Mutational analysis of an antibody Fv designed against Priestia megaterium dUTP diphosphatase

The target, dUTP diphosphatase, has the sequence: MNFTELFTAQKKYEESISYKGEDRFKKKILALLVEVGESANERPSLFKFWSKSHKGSAQKTAEKYAEAYQQPVIPVDEDLFLEELVDIFSFILSQGLEIGIDGKDIAPPIIDQIFDDSVDLYLLFAQRVLNLYTSWKMEKLEKLNANVYSVGTPSTEEAFNQLLGTFFALALVLEYELSDIETAYYKKNAINVKRQDQGY

The starting Fv has the sequence: VH: QVQLQQSGPGLVKPSGTLSLTCAVSGASDIRYFSWSWVRQSPGRGLEWIGGINGYGSTDYSPSLKSRVTMSVDQPKNQFSLHLTSVTAADTAVYYCARGPDTLNYWGQGTLVTVSS VL: DIQLTQSPSSLSVSVGDRVTITCRASQAIGRLLAWYQQKPGKAPKLLLYAADSLRSGVPSRFSGSGSGTDFTLTISSLQPEDFATYYCQHFYDTTFFGGGTKVEIK

The predicted pose of the binder on its target:
Amino acid sequence: MNFTELFTAQKKYEESISYKGEDRFKKKILALLVEVGESANERPSLFKFWSKSHKGSAQKTAEKYAEAYQQPVIPVDEDLFLEELVDIFSFILSQGLEIGIDGKDIAPPIIDQIFDDSVDLYLLFAQRVLNLYTSWKMEKLEKLNANVYSVGTPSTEEAFNQLLGTFFALALVLEYELSDIETAYYKKNAINVKRQDQGY
Amino acid sequence: QVQLQQSGPGLVKPSGTLSLTCAVSGASDIRYFSWSWVRQSPGRGLEWIGGINGYGSTDYSPSLKSRVTMSVDQPKNQFSLHLTSVTAADTAVYYCARGPDTLNYWGQGTLVTVSS
Amino acid sequence: DIQLTQSPSSLSVSVGDRVTITCRASQAIGRLLAWYQQKPGKAPKLLLYAADSLRSGVPSRFSGSGSGTDFTLTISSLQPEDFATYYCQHFYDTTFFGGGTKVEIK
């Protein structure tokens, strides 16, 4: 992966977005947690042991519509899980930009190979999203008061690298290659930039 | 590791239908990925025929769209290609592959000859 | 449709040579380009994706560059196993392959 180009592409997209609120970082953290949940909803067989259906939310909606109007099912025309992974990846890159990462100083992320269960990785990923917020908040408090410090809390950059490594571990366990994610990212990023420029 | 195994007849009569199947192993559920068919002939090189997602949504090459259908058999972890009204110009090696965009896993290839 | 033009169509080279293959898109495609290697009787293999990203297990002598319309595949020092046909591919709107570049022994 070329992280310098990925952060450049993400920065270009974010320059086309007009929101400038001071609470942007924590709102993006919440949005990232929402995207984690939405990705799981497109893979319900991972966790919904009480359901016999293995269909994702979008396909269930299409089938409910077809039943309600007595029409043929219109198949969902996207790889919806890959789309959700790309949304998560975009938010990770976006959070990296918020903490001043530009890709030049990204250490190769350590992928934790101890975890081979997708539910465990989903739970670890959610924890690392919150760890990034906690580390960011503690560094802000330390800047305002020299007597405030955290023992055993990773730096914001360390928390970001751990989050990124967990994302890749989750993607690999779910049988996605880096090629799948990076190419889908650029394809979606090009569409998003075009929509912002054209008012879509 | 994902493996794609092709099957289907290697000889088809003119005006007939070319039918190929790709069996996917090493993937837990074919529904979560997109799949493609590509063909290769000496005069035309590599030509993307079309793709299908695991839910049955298709996108076909404009030049072949009127003659192509694809399907998914999720219970068997298989997807299939049908090309109708074939001519000698459809003689090629046919490949199945994983991906809508980059094709990171490929089947072994099937030479299909259109001949009387 | 967005056309891909590969140059040259063939190369005669020796082991150890630096090989450069170009692929030009008829309109801008950003970084939505991949490179494949194909040996006779075998399926193509993905080498590079997103213009310059090496697939896992691809030797570091392979590199890619470009964005927009002009793309390059470079082999820094050709090895005997690198004699093959190379294809570029875009997937900006639909999938399309270049005409190929055959790299053969001199």

Binder residues are marked HC (heavy chain) or LC (light chain), and unmarked residues belong to the target. Numbering is sequential along each chain and follows no antibody scheme. All structures and effects on binding described here are computational predictions, not laboratory measurements.

The site centres on an acidic loop, E175 to E177, and the following helix, which presents S179, D180, E182, T183, Y186 and K187. The heavy chain covers the loop and reaches a second one around V76 and D77. The light chain lies along the helix and extends to N2 and E5. Each round mutates the parent, the best design so far.

1. With HC F33Q, LC D52N and LC F91Y, the complex is predicted to be far looser than with the parent. In the parent, HC F33 rests against E175 and Y176, LC D52 hydrogen-bonds to N2, and LC F91 lies on T183. The variant has no reliable pose, but making both phenylalanine positions more polar may weaken their packing.

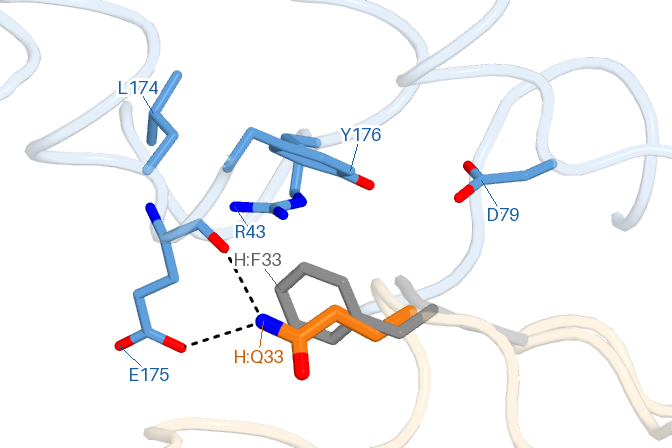
HC F33Q near E175 and Y176, with the old side chain in gray, the new one in orange and target residues in blue. The close-ups each come from a single predicted structure, whose polar contacts are dashed; the text goes by what most predictions agree on, which may be fewer bonds.

2. HC N53D and HC G56P, both in CDR-H2, give what is expected to be a far poorer binder. HC N53 normally hydrogen-bonds to the V76 backbone, while HC G56 has no lasting contact. The new geometry is uncertain, although aspartate could be repelled by D77 and E78, and proline could distort the CDR.

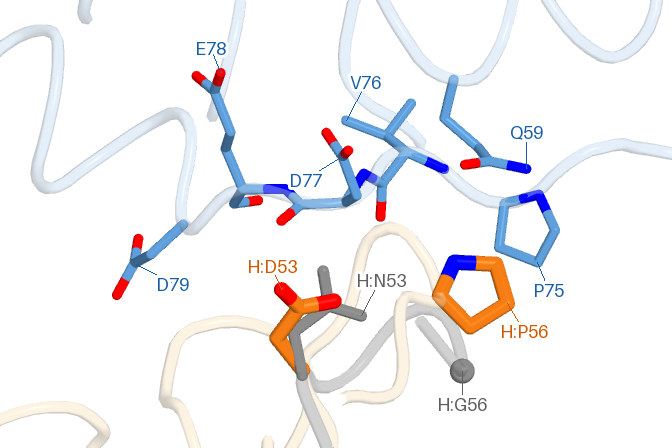
HC N53D and HC G56P laid onto the parent's pose, near V76, D77 and E78.

3. Computed against the parent, HC R31S with HC Y55I is strongly negative for binding. HC R31 in CDR-H1 only grazes H54, as HC Y55 in CDR-H2 does Q59, P75 and V76. Such light contacts do not explain the loss, and the variant cannot be placed with confidence.

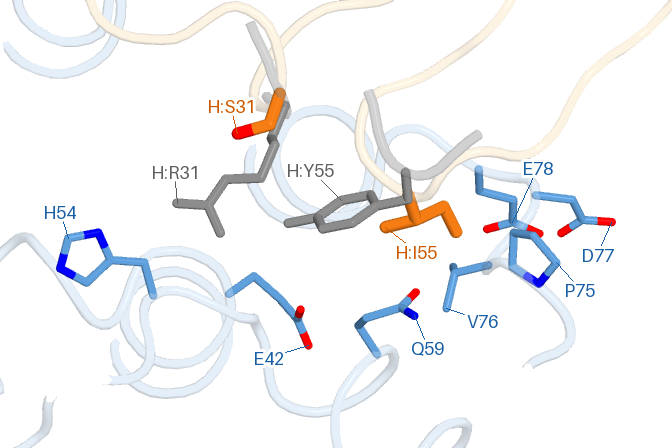
HC R31S and HC Y55I laid onto the parent's pose, near H54, Q59 and V76.

4. For HC P100R with HC Y105R, both in CDR-H3, the predicted verdict is beneficial. HC R105 replaces tyrosine's packing and hydrogen bond to E177 with a salt bridge. HC N104 gains a hydrogen bond to S179, and HC Y32 loses one to S45. HC R100 brings a like charge near K187, where proline has no steady contact, so the salt bridge is the more plausible benefit, though neither mutation is tested alone. Both are carried forward.

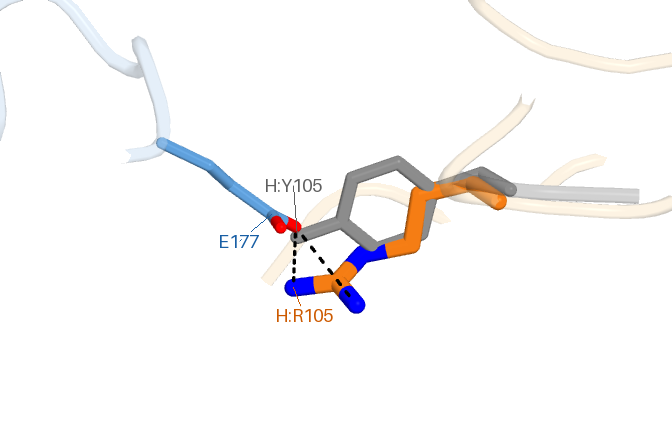
HC Y105R beside E177.

5. As for HC Y55H with LC D52T, the modelled Fv ends up binding worse. Tyrosine now packs against Q59 and V76, which the smaller histidine merely brushes. In CDR-L2, LC T52 trades the contact with N2 for a hydrogen bond to E5. New bonds from HC N53 and HC S57 to the D77 backbone apparently fail to compensate.

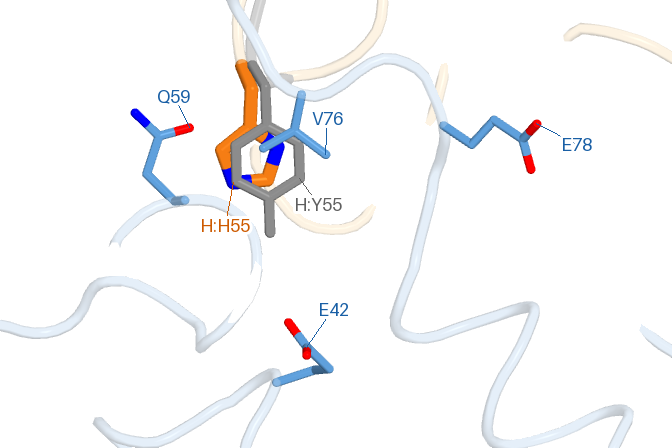
HC Y55H near Q59, V76 and E78.

6. The complex bearing HC Y55H and HC T102A is expected to be far looser than the parent's. No dependable pose emerges. Alanine in CDR-H3 shortens a side chain seated on T183, so packing may suffer there as well as at Q59 and V76, the partners of HC Y55.

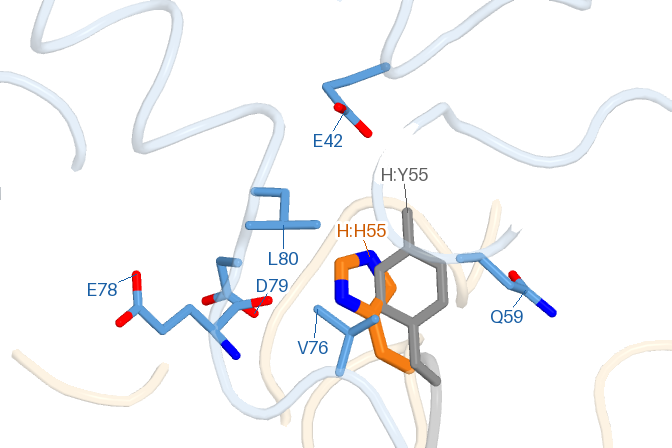
HC Y55H laid onto the parent's pose, near Q59, V76 and E78.

7. HC Y55H with HC S57T makes for a poorer predicted binder. Histidine again gives up tyrosine's packing, only skimming V76 and E78. HC T57 stays against D77 and hydrogen-bonds to the V76 backbone, but HC N53 loses its own bond there, suggesting little net gain. LC R31 adds a hydrogen bond to Y186 without rescuing the variant.

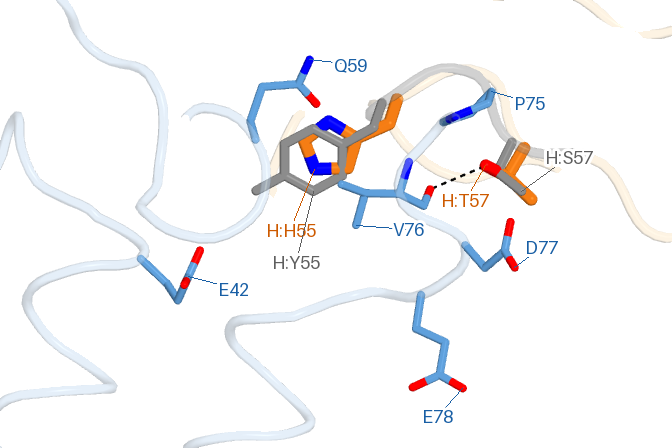
HC Y55H and HC S57T near V76, D77 and E78.

8. Relative to the parent, the computed outcome of HC S57T with LC A50V is positive for binding. In CDR-L2, valine keeps alanine's contacts with E182 and Y186 and also reaches T183. Neighbouring LC Y49 exchanges packing against L178 and T183 for a hydrogen bond to E182. HC T57 touches D77 less than serine does, so a better fit along the helix is the likelier, though unproven, explanation. Both mutations enter the parent.

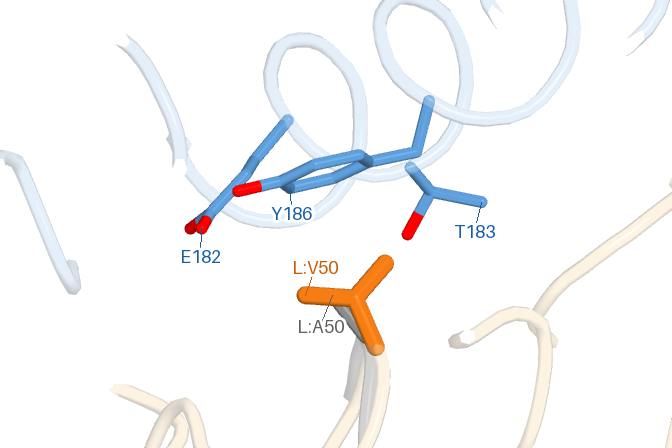
LC A50V beside E182, T183 and Y186.

9. The combination of HC S28R, HC F33N and LC F91W is predicted to be detrimental. In CDR-H1, HC R28 replaces serine's hydrogen bond to E175 with a salt bridge, packing and backbone bonds involving V173 and E175. However, HC N33 scarcely reaches E175 and Y176, and LC W91 in CDR-L3 lies against T183 and K187 without the former backbone bond to K187. These losses seem to outweigh the added charge pair.

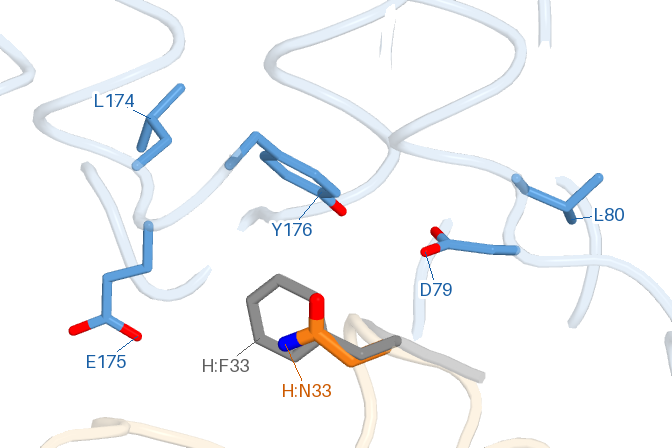
HC F33N near D79, E175 and Y176.

10. With HC G26K and LC V50I, the Fv is computed to bind far worse. HC position 26 remains marginal to E175, and isoleucine meets the same helix residues as valine. However, LC R31 loses its salt bridge to E5 and its packing against Y186. The bulkier isoleucine may displace it, although a contribution from the lysine cannot be excluded.

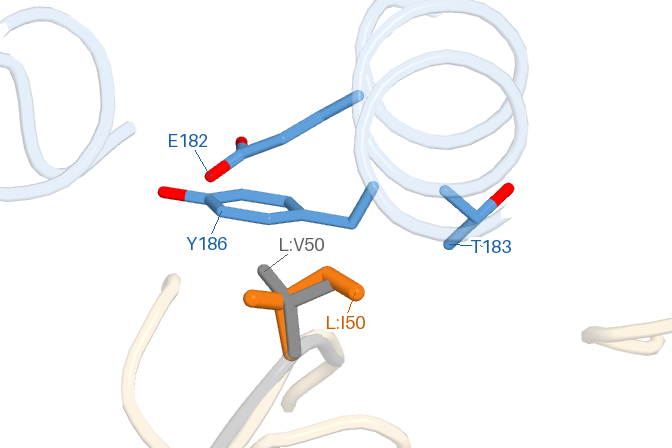
LC V50I beside E182, T183 and Y186.

11. The complex carrying HC D101A, LC R55K and LC F91D is predicted to be far looser. In the parent, HC D101 pairs with K187, LC R55 pairs with E177, and LC F91 covers T183. The variant's placement is unresolved, but removing a charge partner and an aromatic ring plausibly undermines the hold on the helix.

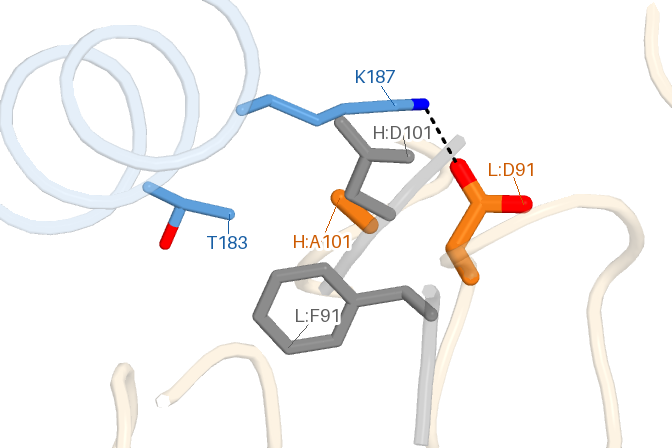
LC F91D and HC D101A near T183 and K187.

12. HC F33L with HC R98Y yields a far poorer modelled binder. HC R98 in CDR-H3 forms a salt bridge with D180 and a hydrogen bond to the E175 backbone, while HC F33 covers E175 and Y176. Tyrosine lacks the charge and leucine the flat ring, so either could be responsible, and no trustworthy pose distinguishes them.

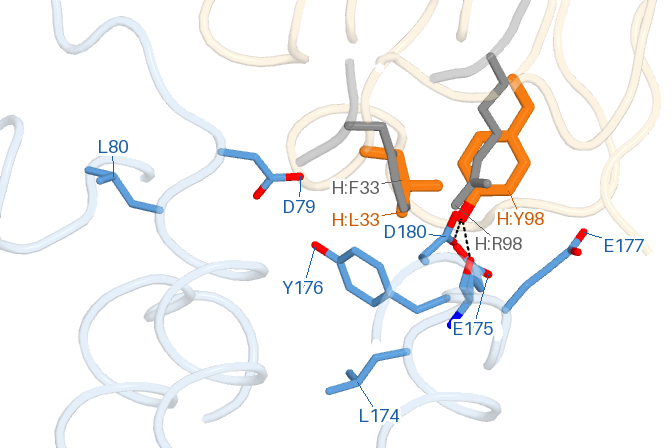
HC R98Y and HC F33L near E175, Y176 and D180.

13. Computed against the parent, HC Y32F with LC D93G is strongly negative. HC F32 keeps the packing against R43 and F81 and the backbone bond to Y176, while LC position 93 stays at the fringe of K187. The contacts do not explain the result, though glycine might make CDR-L3 too flexible.

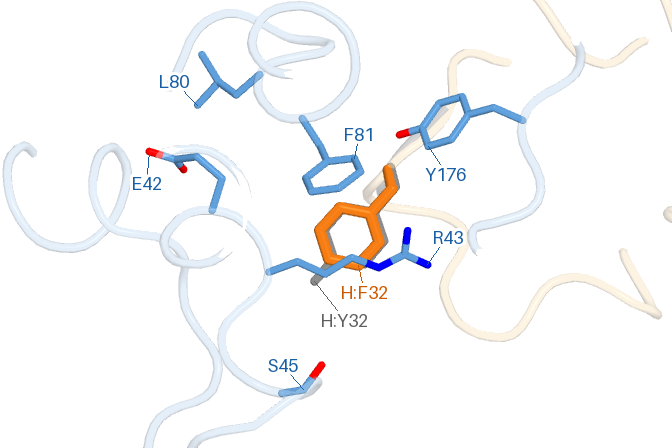
HC Y32F near R43, F81 and Y176.

14. For HC R98H with LC L32E, the predicted verdict is severely detrimental. Histidine is shorter than arginine and mostly neutral, making it a poor partner for D180. In CDR-L1, glutamate puts a charge where leucine lies against Y186 and K187. Both explanations are inferences, since the variant has no well-defined pose.

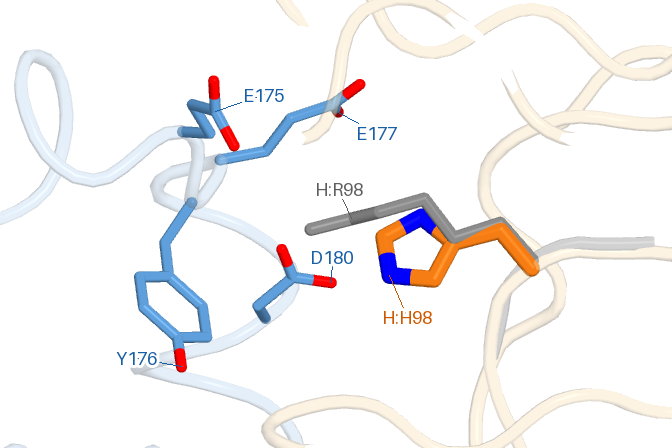
HC R98H laid onto the parent's pose, near E175 and D180.

15. As for HC T57S, HC T102E and LC V50A, the Fv is expected to bind far worse. The two reversions restore packing against D77 but give up valine's contact with T183. HC E102 stays on T183, hydrogen-bonds to it and reaches S179, yet sits close to D180, where repulsion is likely. Hydrogen bonds also vanish from HC N104 to S179, LC Y49 to E182 and LC F91 to K187.

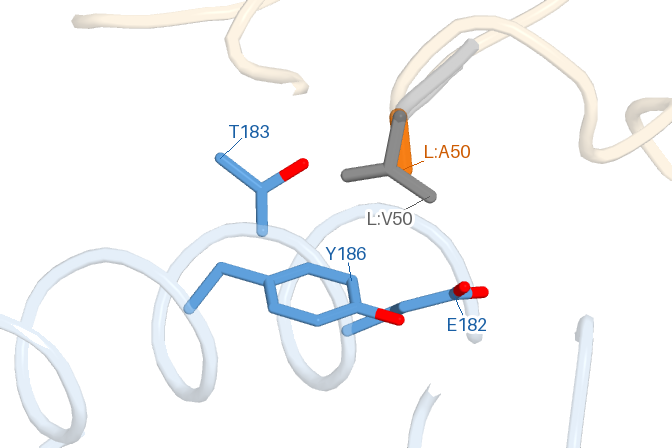
LC V50A beside E182, T183 and Y186.

16. With HC Y55R and LC S53D, the modelled complex is far looser. Arginine swaps tyrosine's packing, now against E78, for a bond to that residue's backbone. LC D53 touches M1 but replaces serine's hydrogen bond to E182 with a like-charge approach, and LC D52 loses its bond to N2. Repulsion from the acidic helix is again a plausible cause.

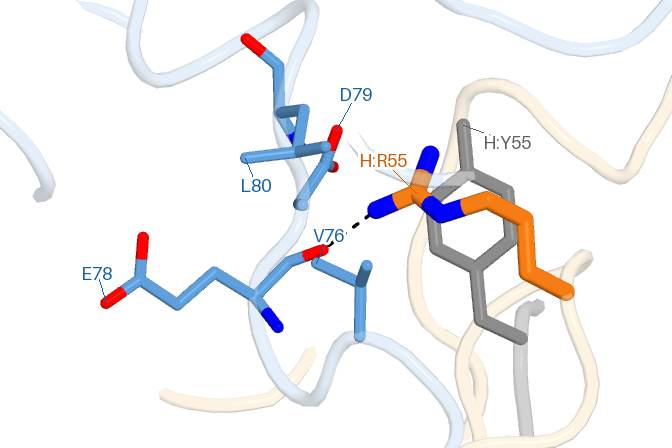
HC Y55R near V76, E78 and D79.

17. HC Y55H, LC D52T and LC R55Y together give a better predicted binder. LC Y55 in CDR-L2 replaces the salt bridge to E177 with a hydrogen bond and packs against E177 and S179, while HC R105 still supplies the countercharge. HC N104 shifts a hydrogen bond from S179 to E177, LC T52 bonds to E5 in place of N2, and HC H55 largely withdraws from E78. The first two mutations fare worse as a pair in round 5, which points to LC R55Y, although the parent differs. All three are kept.

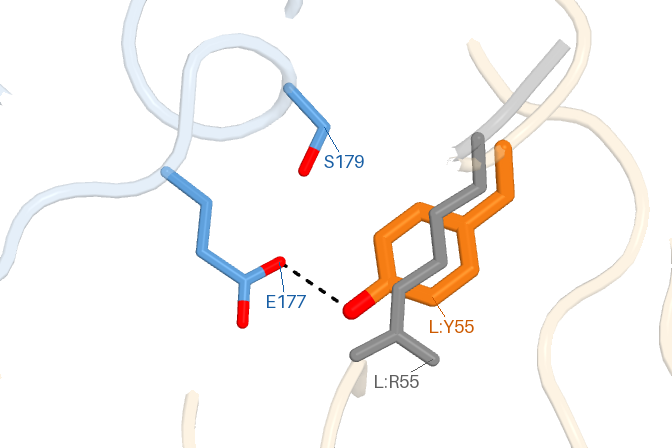
LC R55Y beside E177 and S179.

The round 17 design is the best overall, with a confidently modelled interface and far better predicted binding than the start. It carries HC Y55H, S57T, P100R and Y105R, together with LC A50V, D52T and R55Y.

Its sequence is: VH: QVQLQQSGPGLVKPSGTLSLTCAVSGASDIRYFSWSWVRQSPGRGLEWIGGINGHGTTDYSPSLKSRVTMSVDQPKNQFSLHLTSVTAADTAVYYCARGRDTLNRWGQGTLVTVSS VL: DIQLTQSPSSLSVSVGDRVTITCRASQAIGRLLAWYQQKPGKAPKLLLYVATSLYSGVPSRFSGSGSGTDFTLTISSLQPEDFATYYCQHFYDTTFFGGGTKVEIK

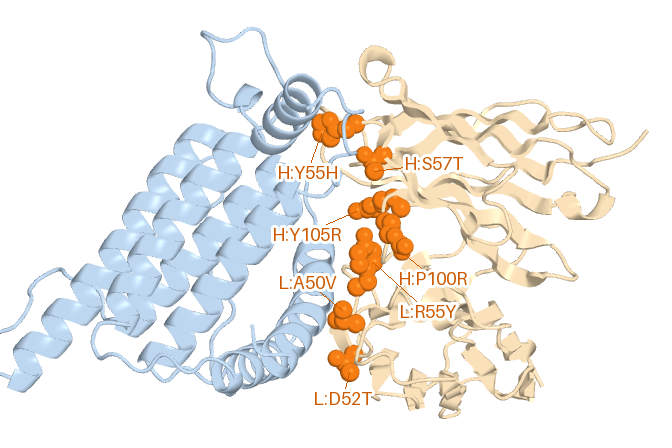
The whole final complex, with the target in pale blue, the binder in pale orange and side chains that differ from the start as orange spheres.

The predictions favor a binder that matches the charges from E175 to K187 and packs closely around them. Arginines at HC 98, HC 105 and LC 31 pair with D180, E177 and E5 respectively, and aspartate at HC 101 pairs with K187. Neutral hydrogen-bonding groups complete the arrangement: HC S28 at E175, HC N104 and LC Y55 at E177, and LC Y49 and LC S53 at E182. Once E177 has one arginine partner, a tyrosine appears to serve it better than a second.

For packing, the predictions favor retaining the aromatic rings of HC Y32, HC F33 and LC F91, with leucine at LC 32 and valine at LC 50 against the helix. They disfavor variants that place acids beside D180 or E182, replace HC R98 or HC F33, or enlarge LC 50 to isoleucine. Extra hydrogen bonds around V76 and D77 bring no consistent predicted gain. Because every round combines mutations, these preferences for individual positions remain inferences.